Remodelling an Antibody Fv Interface on a DUF35 Domain-Containing Protein

The surface covered here is a patch of mixed character. Positively charged arginines lie beside a proline and an exposed phenylalanine on one side. On the other, acidic residues border a greasy pocket lined by leucine and histidine. The target is a DUF35 domain-containing protein from Burkholderiales, and the binder is an antibody Fv, a heavy and a light variable domain. All structures and binding outcomes below are computed predictions, not laboratory measurements.

Target sequence: MTANDGETQEWQKCAHCGRAIPAMPRYPRAICDVCCALLTDASGRRVAFVNEDAFGGLTGFYVGTEPPEPYLLHECFIGAAVFHAQEGRFGGVVVQADLP

Starting binder sequence: VH: DVQLVESGGGLVQPGGSRKLSCAASGFTFSDYEMHWVRQAPEKGLEWVAYILFTGSEKYYADTVKGRFTISRDNPKNTLFLQMTSLRSEDTAMYYCARENYDERYDSDWLDVWGAGTTVTVSS VL: DIQLTQSPASLAVSLGQRVTISCRASESLGSLNIYKLQWYQQKPGQPPKLLIYAASNLESGVPARFSGSGSGTDFSLNIHPVEEDDIAMYFCQQSKRGTTTFGGGTKLEIK

Binder residues carry the prefix H: or L: for their chain, and residues without a prefix belong to the target. Numbering is sequential along each chain, not an antibody scheme. In the starting model, the heavy chain covers the arginine side. H:Tyr50 and H:Tyr59 lie against Phe90, H:Leu52 and H:Phe53 against Pro25, and the acids H:Glu33, H:Glu99 and H:Asp108 form salt bridges with Arg26, Arg89 or both. The light chain covers the rest: L:Leu32 and L:Ile34 meet the greasy pocket around His74, while L:Arg97 pairs with Asp53. Each round below mutates the working design, meaning the best version so far.

Round 1. The mutations are H:Thr54Ile in CDR-H2, H:Arg104His in CDR-H3 and L:Ser31Phe in CDR-L1. Together they rank lower than the starting design, which remains the working design. Before the change, L:Ser31 hydrogen-bonds to the backbone of Leu58, while H:Thr54 and H:Arg104 only graze Pro25 and His74. The triple mutant has no reliably predicted placement, so its new contacts cannot be read. Phenylalanine cannot replace serine's side-chain hydrogen bond, which may contribute, but the three changes are not separated.

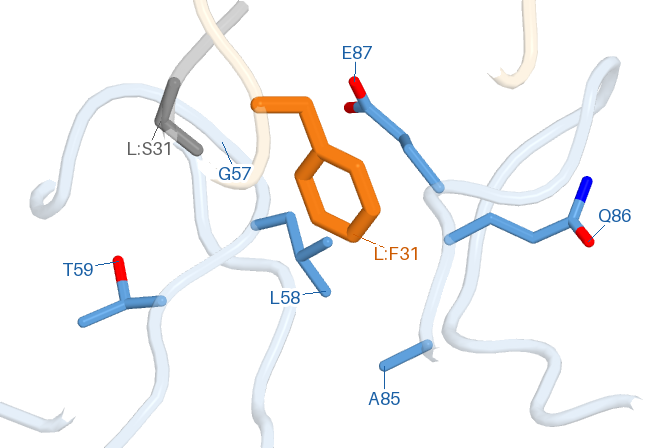
L:Ser31Phe laid onto the earlier design's pose, with the old side chain gray, the new one orange and target residues, including Leu58 and Glu87, blue. In every panel, a dashed line is a polar contact in that particular model; the discussion ignores those that don't recur across predictions.

Round 2. Two CDR-H2 tyrosines change: H:Tyr50Glu and H:Tyr59Leu. Predicted binding is reduced, and the working design stands. H:Tyr50 originally rests against Arg89 and Phe90, and H:Tyr59 shares the contact with Phe90. The model cannot settle on a pose for the pair. A likely factor is the loss of aromatic surface beside Phe90, though this round alone cannot say which tyrosine matters more.

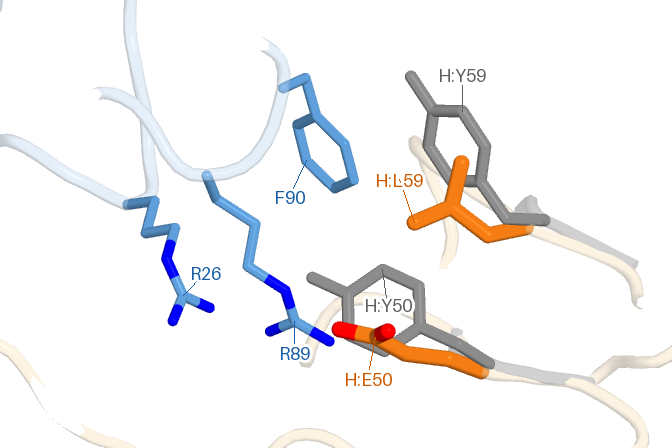
H:Tyr50Glu and H:Tyr59Leu laid onto the earlier design's pose, near Arg26, Arg89 and Phe90.

Round 3. The mutations are H:Tyr50Gln in CDR-H2 and H:Asp108Glu in CDR-H3. The pair is inferior by the score, so the working design is kept. H:Asp108 starts with salt bridges to Arg26 and Arg89, and H:Tyr50 lies against Arg89 and Phe90. Glutamate keeps the acid's charge on a longer side chain, whereas glutamine gives up the aromatic ring. The variant's position is uncertain, and the contacts do not show which substitution does the harm.

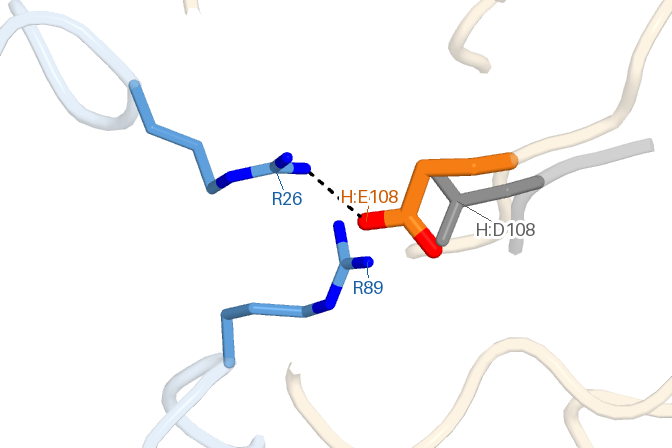
H:Asp108Glu beside Arg26 and Arg89.

Round 4. H:Tyr59Leu is now made alone. Predicted binding is essentially unchanged, and the working design is not replaced. The leucine still rests against Phe90, and H:Glu57 joins it there, while L:Lys96 loses its contact with Glu87. Leucine is also greasy, which probably lets it stand in for tyrosine here. The comparison with round 2 is useful: the two variants differ only in H:Tyr50Glu, which points to that mutation as the damaging one of the pair.

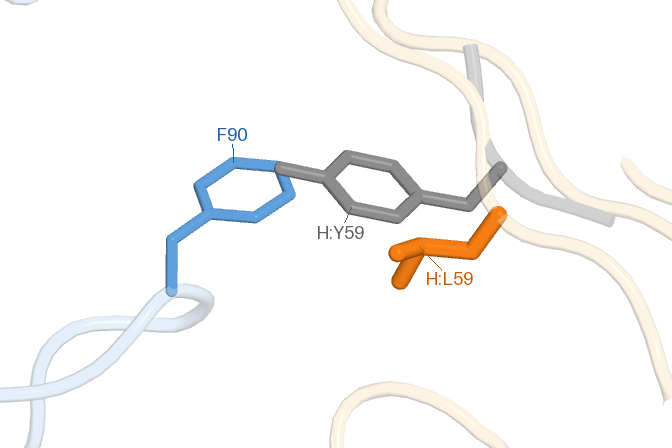
H:Tyr59Leu beside Phe90.

Round 5. H:Tyr101Leu in CDR-H3 is combined with L:Leu32Ile in CDR-L1. The result is on a par with the working design, which carries on. H:Tyr101 gives up a hydrogen bond to Gln86, and its leucine replacement finds no steady partner. L:Ile32 still fills the pocket formed by Leu58, Leu72 and His74, and reaches Phe49 and Leu73 too. Isoleucine matches leucine in size and greasiness, a plausible reason the pocket accepts it. Elsewhere, H:Glu33 gains a salt bridge with Arg89, but H:Asp106 loses its hydrogen bond to Gln86.

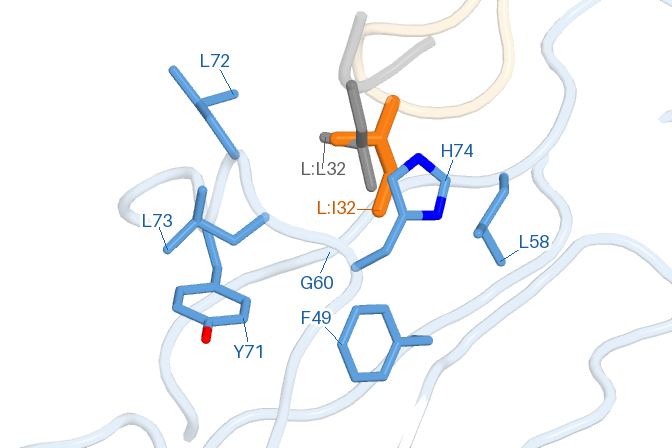
L:Leu32Ile among Phe49, Leu58, Leu72, Leu73 and His74.

Round 6. The single mutation is H:Leu52Ala in CDR-H2. It is computed to be unfavorable, and the working design remains. H:Leu52 lies against Pro25 on the heavy-chain side of the site. Alanine is equally nonpolar but much smaller, so it probably leaves Pro25 less well covered. The model gives no dependable pose for the variant, so that explanation stays tentative.

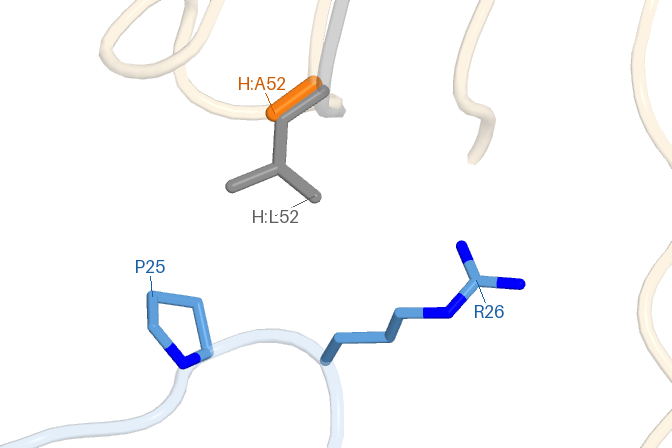
H:Leu52Ala laid onto the earlier design's pose, near Pro25 and Arg26.

Round 7. H:Tyr101Met is tested alone in CDR-H3. Predicted affinity is about level with that of the working design, so nothing is carried forward. As with leucine in round 5, the hydrogen bond to Gln86 disappears and the new side chain has no lasting contact. H:Glu33 picks up a salt bridge with Arg89, while L:Ser31 loses its bond to the backbone of Leu58. These gains and losses may roughly cancel; in any case, the original hydrogen bond does not seem essential.

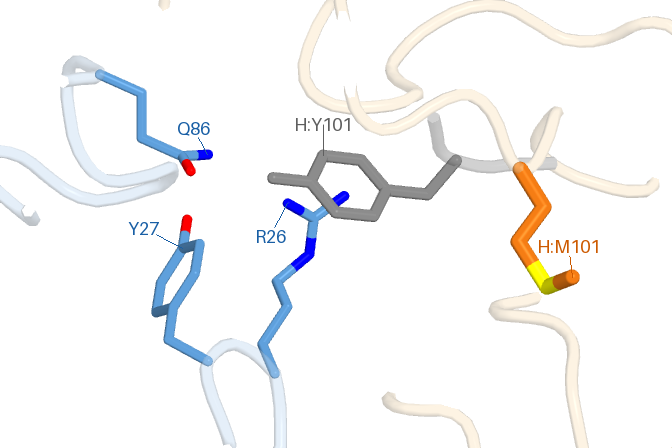
H:Tyr101Met near Arg26, Tyr27 and Gln86.

Round 8. Two neighbors in CDR-L3 change: L:Lys96Arg and L:Arg97Gly. Predicted binding is improved, and the pair enters the working design. L:Lys96 previously only lay against Glu87, while L:Arg97 held the salt bridge to Asp53. Now L:Arg96 makes salt bridges with both Asp53 and Glu87 and hydrogen-bonds to the backbone of Gly56. L:Gly97 contributes a hydrogen bond from its own backbone to Arg89. A positive side chain between two acids is a sensible match, but the two mutations are not tested apart.

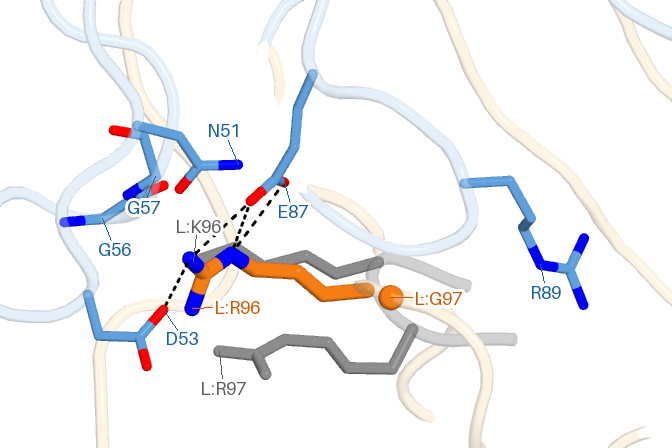
L:Lys96Arg and L:Arg97Gly near Asp53, Gly56, Glu87 and Arg89.

Round 9. Three mutations come together: H:Glu33Asp in CDR-H1, L:Ser31Gly in CDR-L1 and L:Thr100Asp in CDR-L3. The set ranks higher and becomes the new working design. H:Asp33 keeps the salt bridge with Arg26. L:Gly31 loses serine's hydrogen bond to the backbone of Leu58, and L:Asp100 comes only slightly near Arg89. Meanwhile, the side chain of L:Ser28 gains a hydrogen bond to the backbone of Gly56, and L:Leu32 reaches Phe49. These new contacts may offset the loss, but credit cannot be divided among the three changes.

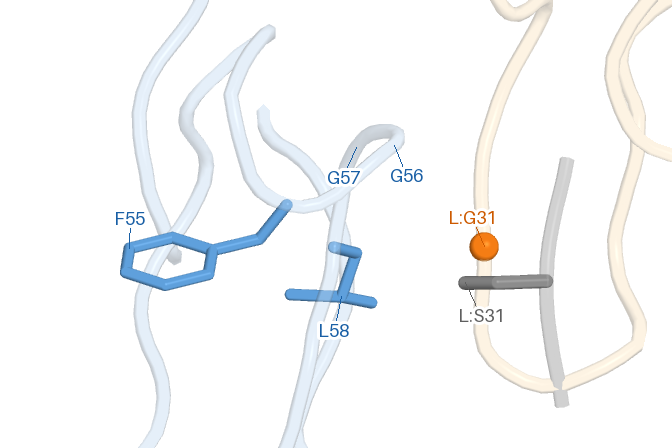
L:Ser31Gly near Phe55, Gly56, Gly57 and Leu58.

Round 10. H:Glu99Asp in CDR-H3 accompanies L:Gly31Trp in CDR-L1. The score is practically unchanged, and the working design stays in place. L:Trp31 spreads over Phe49, Leu58, Leu72, Leu73 and His74, a large gain in contact. However, the binder shifts: H:Asp99 retains the salt bridge with Arg89 but not the one with Arg26, and L:Ser28 loses its bond to Gly56. The tryptophan's new contacts are probably paid for by losses elsewhere.

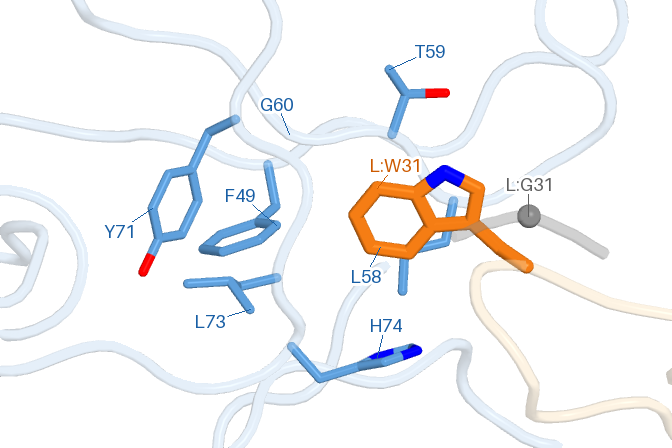
L:Gly31Trp among Phe49, Leu58, Leu73 and His74.

Round 11. The mutations are H:Tyr50Glu and H:Ser56Phe in CDR-H2, with L:Gly30Tyr in CDR-L1. Predicted affinity decreases sharply, and the working design is retained. H:Tyr50 begins against Arg89 and Phe90; H:Ser56 and L:Gly30 make only light contact with the target. No trustworthy pose emerges for the triple mutant. Losing the ring at H:50 is again a possible cause, although two bulky additions arrive with it.

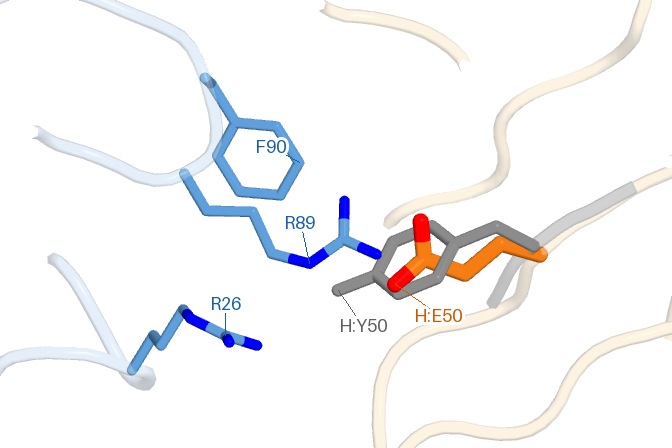
H:Tyr50Glu laid onto the earlier design's pose, near Arg26, Arg89 and Phe90.

Round 12. H:Asp106Gly is made alone in CDR-H3. It is computed to be favorable, and it joins the working design. The aspartate gives up its hydrogen bond to Gln86, leaving glycine with only a slight touch there. In exchange, H:Arg104 forms a salt bridge with Asp98, H:Tyr105 settles against His74, and the backbone of H:Glu103 hydrogen-bonds to Gln96. Glycine's small size and flexibility may let the neighboring loop residues fit better.

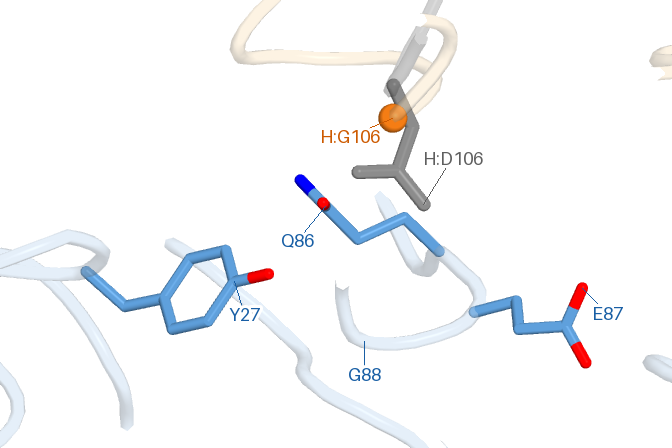
H:Asp106Gly near Tyr27, Gln86, Glu87 and Gly88.

Round 13. L:Arg96Glu reverses the charge at one CDR-L3 position. The variant ranks far lower, leaving the working design intact. L:Arg96 had joined Asp53 and Glu87 through salt bridges. L:Glu96 instead hydrogen-bonds to the backbone of Gly57 and places its negative charge close to Glu87. Repulsion between like charges, together with the lost salt bridges, is the likely reason. L:Ser28 also lets go of Gly56.

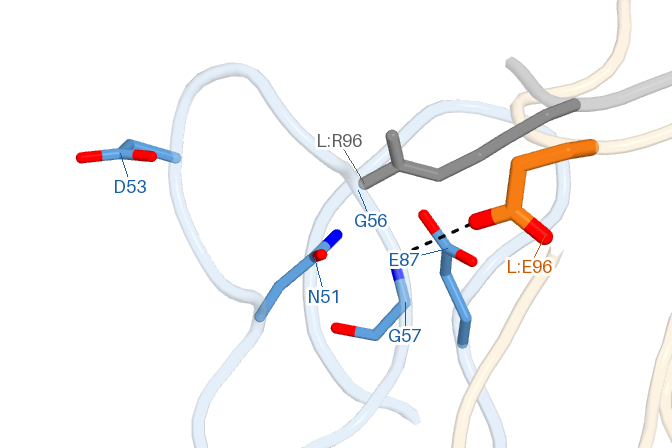
L:Arg96Glu near Asp53, Gly56, Gly57 and Glu87.

Round 14. The mutations are H:Tyr101Thr and H:Gly106Ser in CDR-H3, plus L:Leu32Thr in CDR-L1. The combination is much inferior by the score, and the working design holds. L:Leu32 had filled the pocket of Phe49, Leu58, Leu72 and His74; L:Thr32 keeps only a backbone hydrogen bond to His74. H:Ser106 gains a hydrogen bond to the backbone of Glu87, yet H:Arg104 loses its salt bridge with Asp98. Threonine is smaller and more polar than leucine, which probably suits this pocket poorly, but the round does not isolate it.

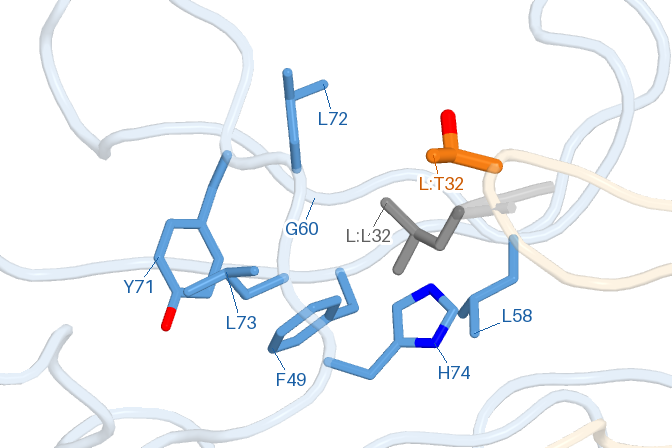
L:Leu32Thr among Phe49, Leu58, Leu72, Leu73 and His74.

Round 15. H:Glu99Arg and H:Tyr101Val in CDR-H3 are joined by L:Ser95Thr in CDR-L3. Predicted binding is greatly reduced, and the working design is unchanged. H:Glu99 had made salt bridges with Arg26 and Arg89; H:Arg99 sets a third positive charge close to them. H:Val101 loses contact with Arg26, while L:Thr95 touches Arg89 as lightly as the serine did. Charge repulsion at H:99 is the plainest candidate, though the mutations are tested only as a set.

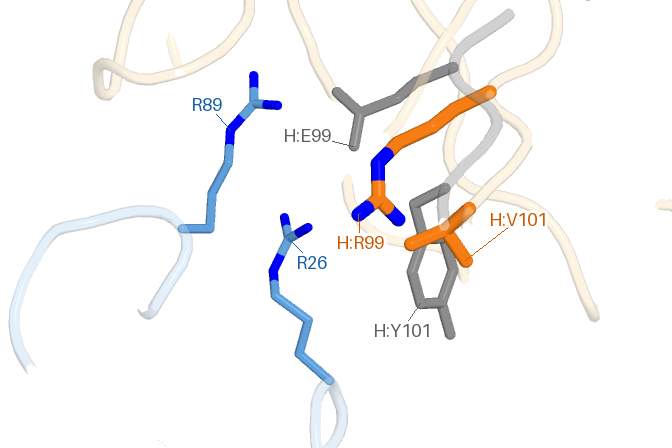
H:Glu99Arg and H:Tyr101Val near Arg26 and Arg89.

Round 16. H:Tyr101Phe is made alone, removing just the hydroxyl group. Its rank is about equal to that of the working design, which therefore continues. H:Tyr101 rests against Arg26 in the current model, and H:Phe101 makes only a light contact there. The ring is retained, and the hydroxyl appears to matter little to the prediction.

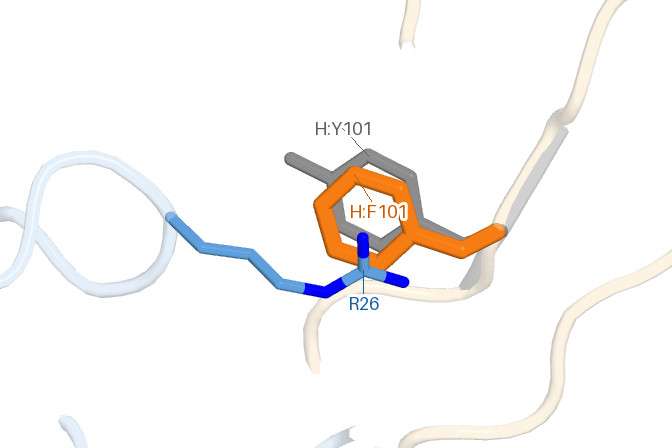
H:Tyr101Phe beside Arg26.

Round 17. The mutation is L:Gly30Arg in CDR-L1. It is computed to be strongly unfavorable, and the working design persists. L:Gly30 sits close to Gly56, Gly57 and Glu87, with only slight contact. The arginine finds no stable partner despite the acid nearby, and L:Ser28 loses its hold on Gly56. The large side chain probably does not fit where glycine did.

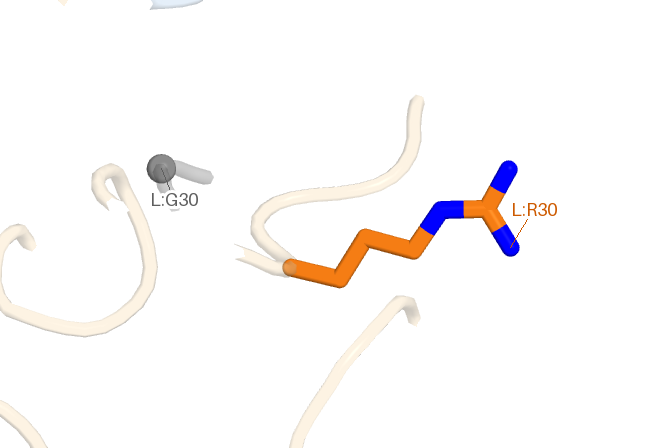
L:Gly30Arg with the old binder laid onto the new pose, where no target residue is close enough to be drawn.

Round 18. Three light-chain mutations are combined: L:Gly31Ser, L:Arg96Lys and L:Gly97Arg. They restore the starting residues at those positions, and the result ranks far lower; the working design is kept. L:Ser31 regains its hydrogen bond to the backbone of Leu58, and L:Arg97 its salt bridge with Asp53. L:Lys96, however, has no salt bridge to Asp53 or Glu87, only a hydrogen bond to the backbone of Gly56. Losing the double salt bridge is a probable contributor, but the set cannot be divided.

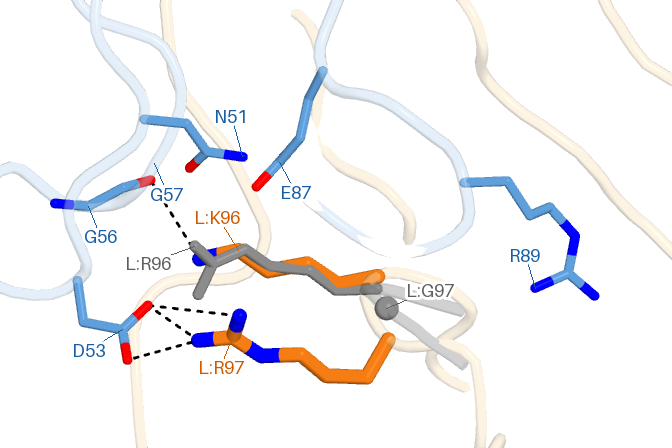
L:Arg96Lys and L:Gly97Arg near Asp53, Gly56, Glu87 and Arg89.

The best design overall is the one reached in round 12. It differs from the start by H:Glu33Asp, H:Asp106Gly, L:Ser31Gly, L:Lys96Arg, L:Arg97Gly and L:Thr100Asp, and it ranks far higher than the start, with a confidently predicted interface.

Final binder sequence: VH: DVQLVESGGGLVQPGGSRKLSCAASGFTFSDYDMHWVRQAPEKGLEWVAYILFTGSEKYYADTVKGRFTISRDNPKNTLFLQMTSLRSEDTAMYYCARENYDERYGSDWLDVWGAGTTVTVSS VL: DIQLTQSPASLAVSLGQRVTISCRASESLGGLNIYKLQWYQQKPGQPPKLLIYAASNLESGVPARFSGSGSGTDFSLNIHPVEEDDIAMYFCQQSRGGTDTFGGGTKLEIK

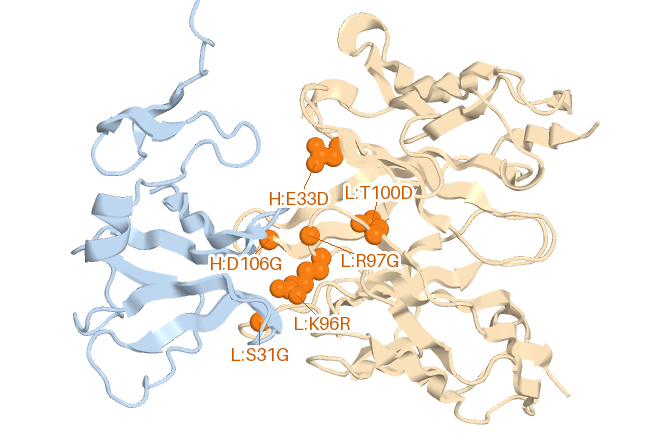
The whole final complex, with the target pale blue, the binder pale orange and the side chains that differ from the start shown as orange spheres.

What this target wants from a binder, according to the predictions, is charge matched to each side of the site and greasy contact in between. Facing Arg26 and Arg89, they favor acids at H:33, H:99 and H:108. Aspartate serves at H:33, and glutamate at H:99; arginine at H:99 appears only in a strongly unfavorable set. Facing Asp53 and Glu87, arginine at L:96 is the best-supported choice: glutamate alone is strongly unfavorable, and lysine fares poorly in a combination.

Beside Phe90 and Arg89, tyrosine is favored at H:50, since every variant carrying glutamate or glutamine there ranks lower. H:59 is more forgiving and accepts leucine. Leucine at H:52 is favored over alanine for covering Pro25. In the pocket around Leu58, Leu72 and His74, L:32 should stay greasy: isoleucine appears in a neutral pair, threonine in a strongly unfavorable trio.

Small residues matter too. Glycine is favored over aspartate at H:106 and over arginine at L:30. Glycine at L:97 arrives with L:Arg96 in an improved pair, so its own share is unknown. The evidence at L:31 is mixed, because every change there comes with others. H:101 tolerates methionine or phenylalanine, making it a less critical position. The main things to avoid are positive charge near the arginines, negative charge near Glu87, and bulk where the light chain passes close to Gly56.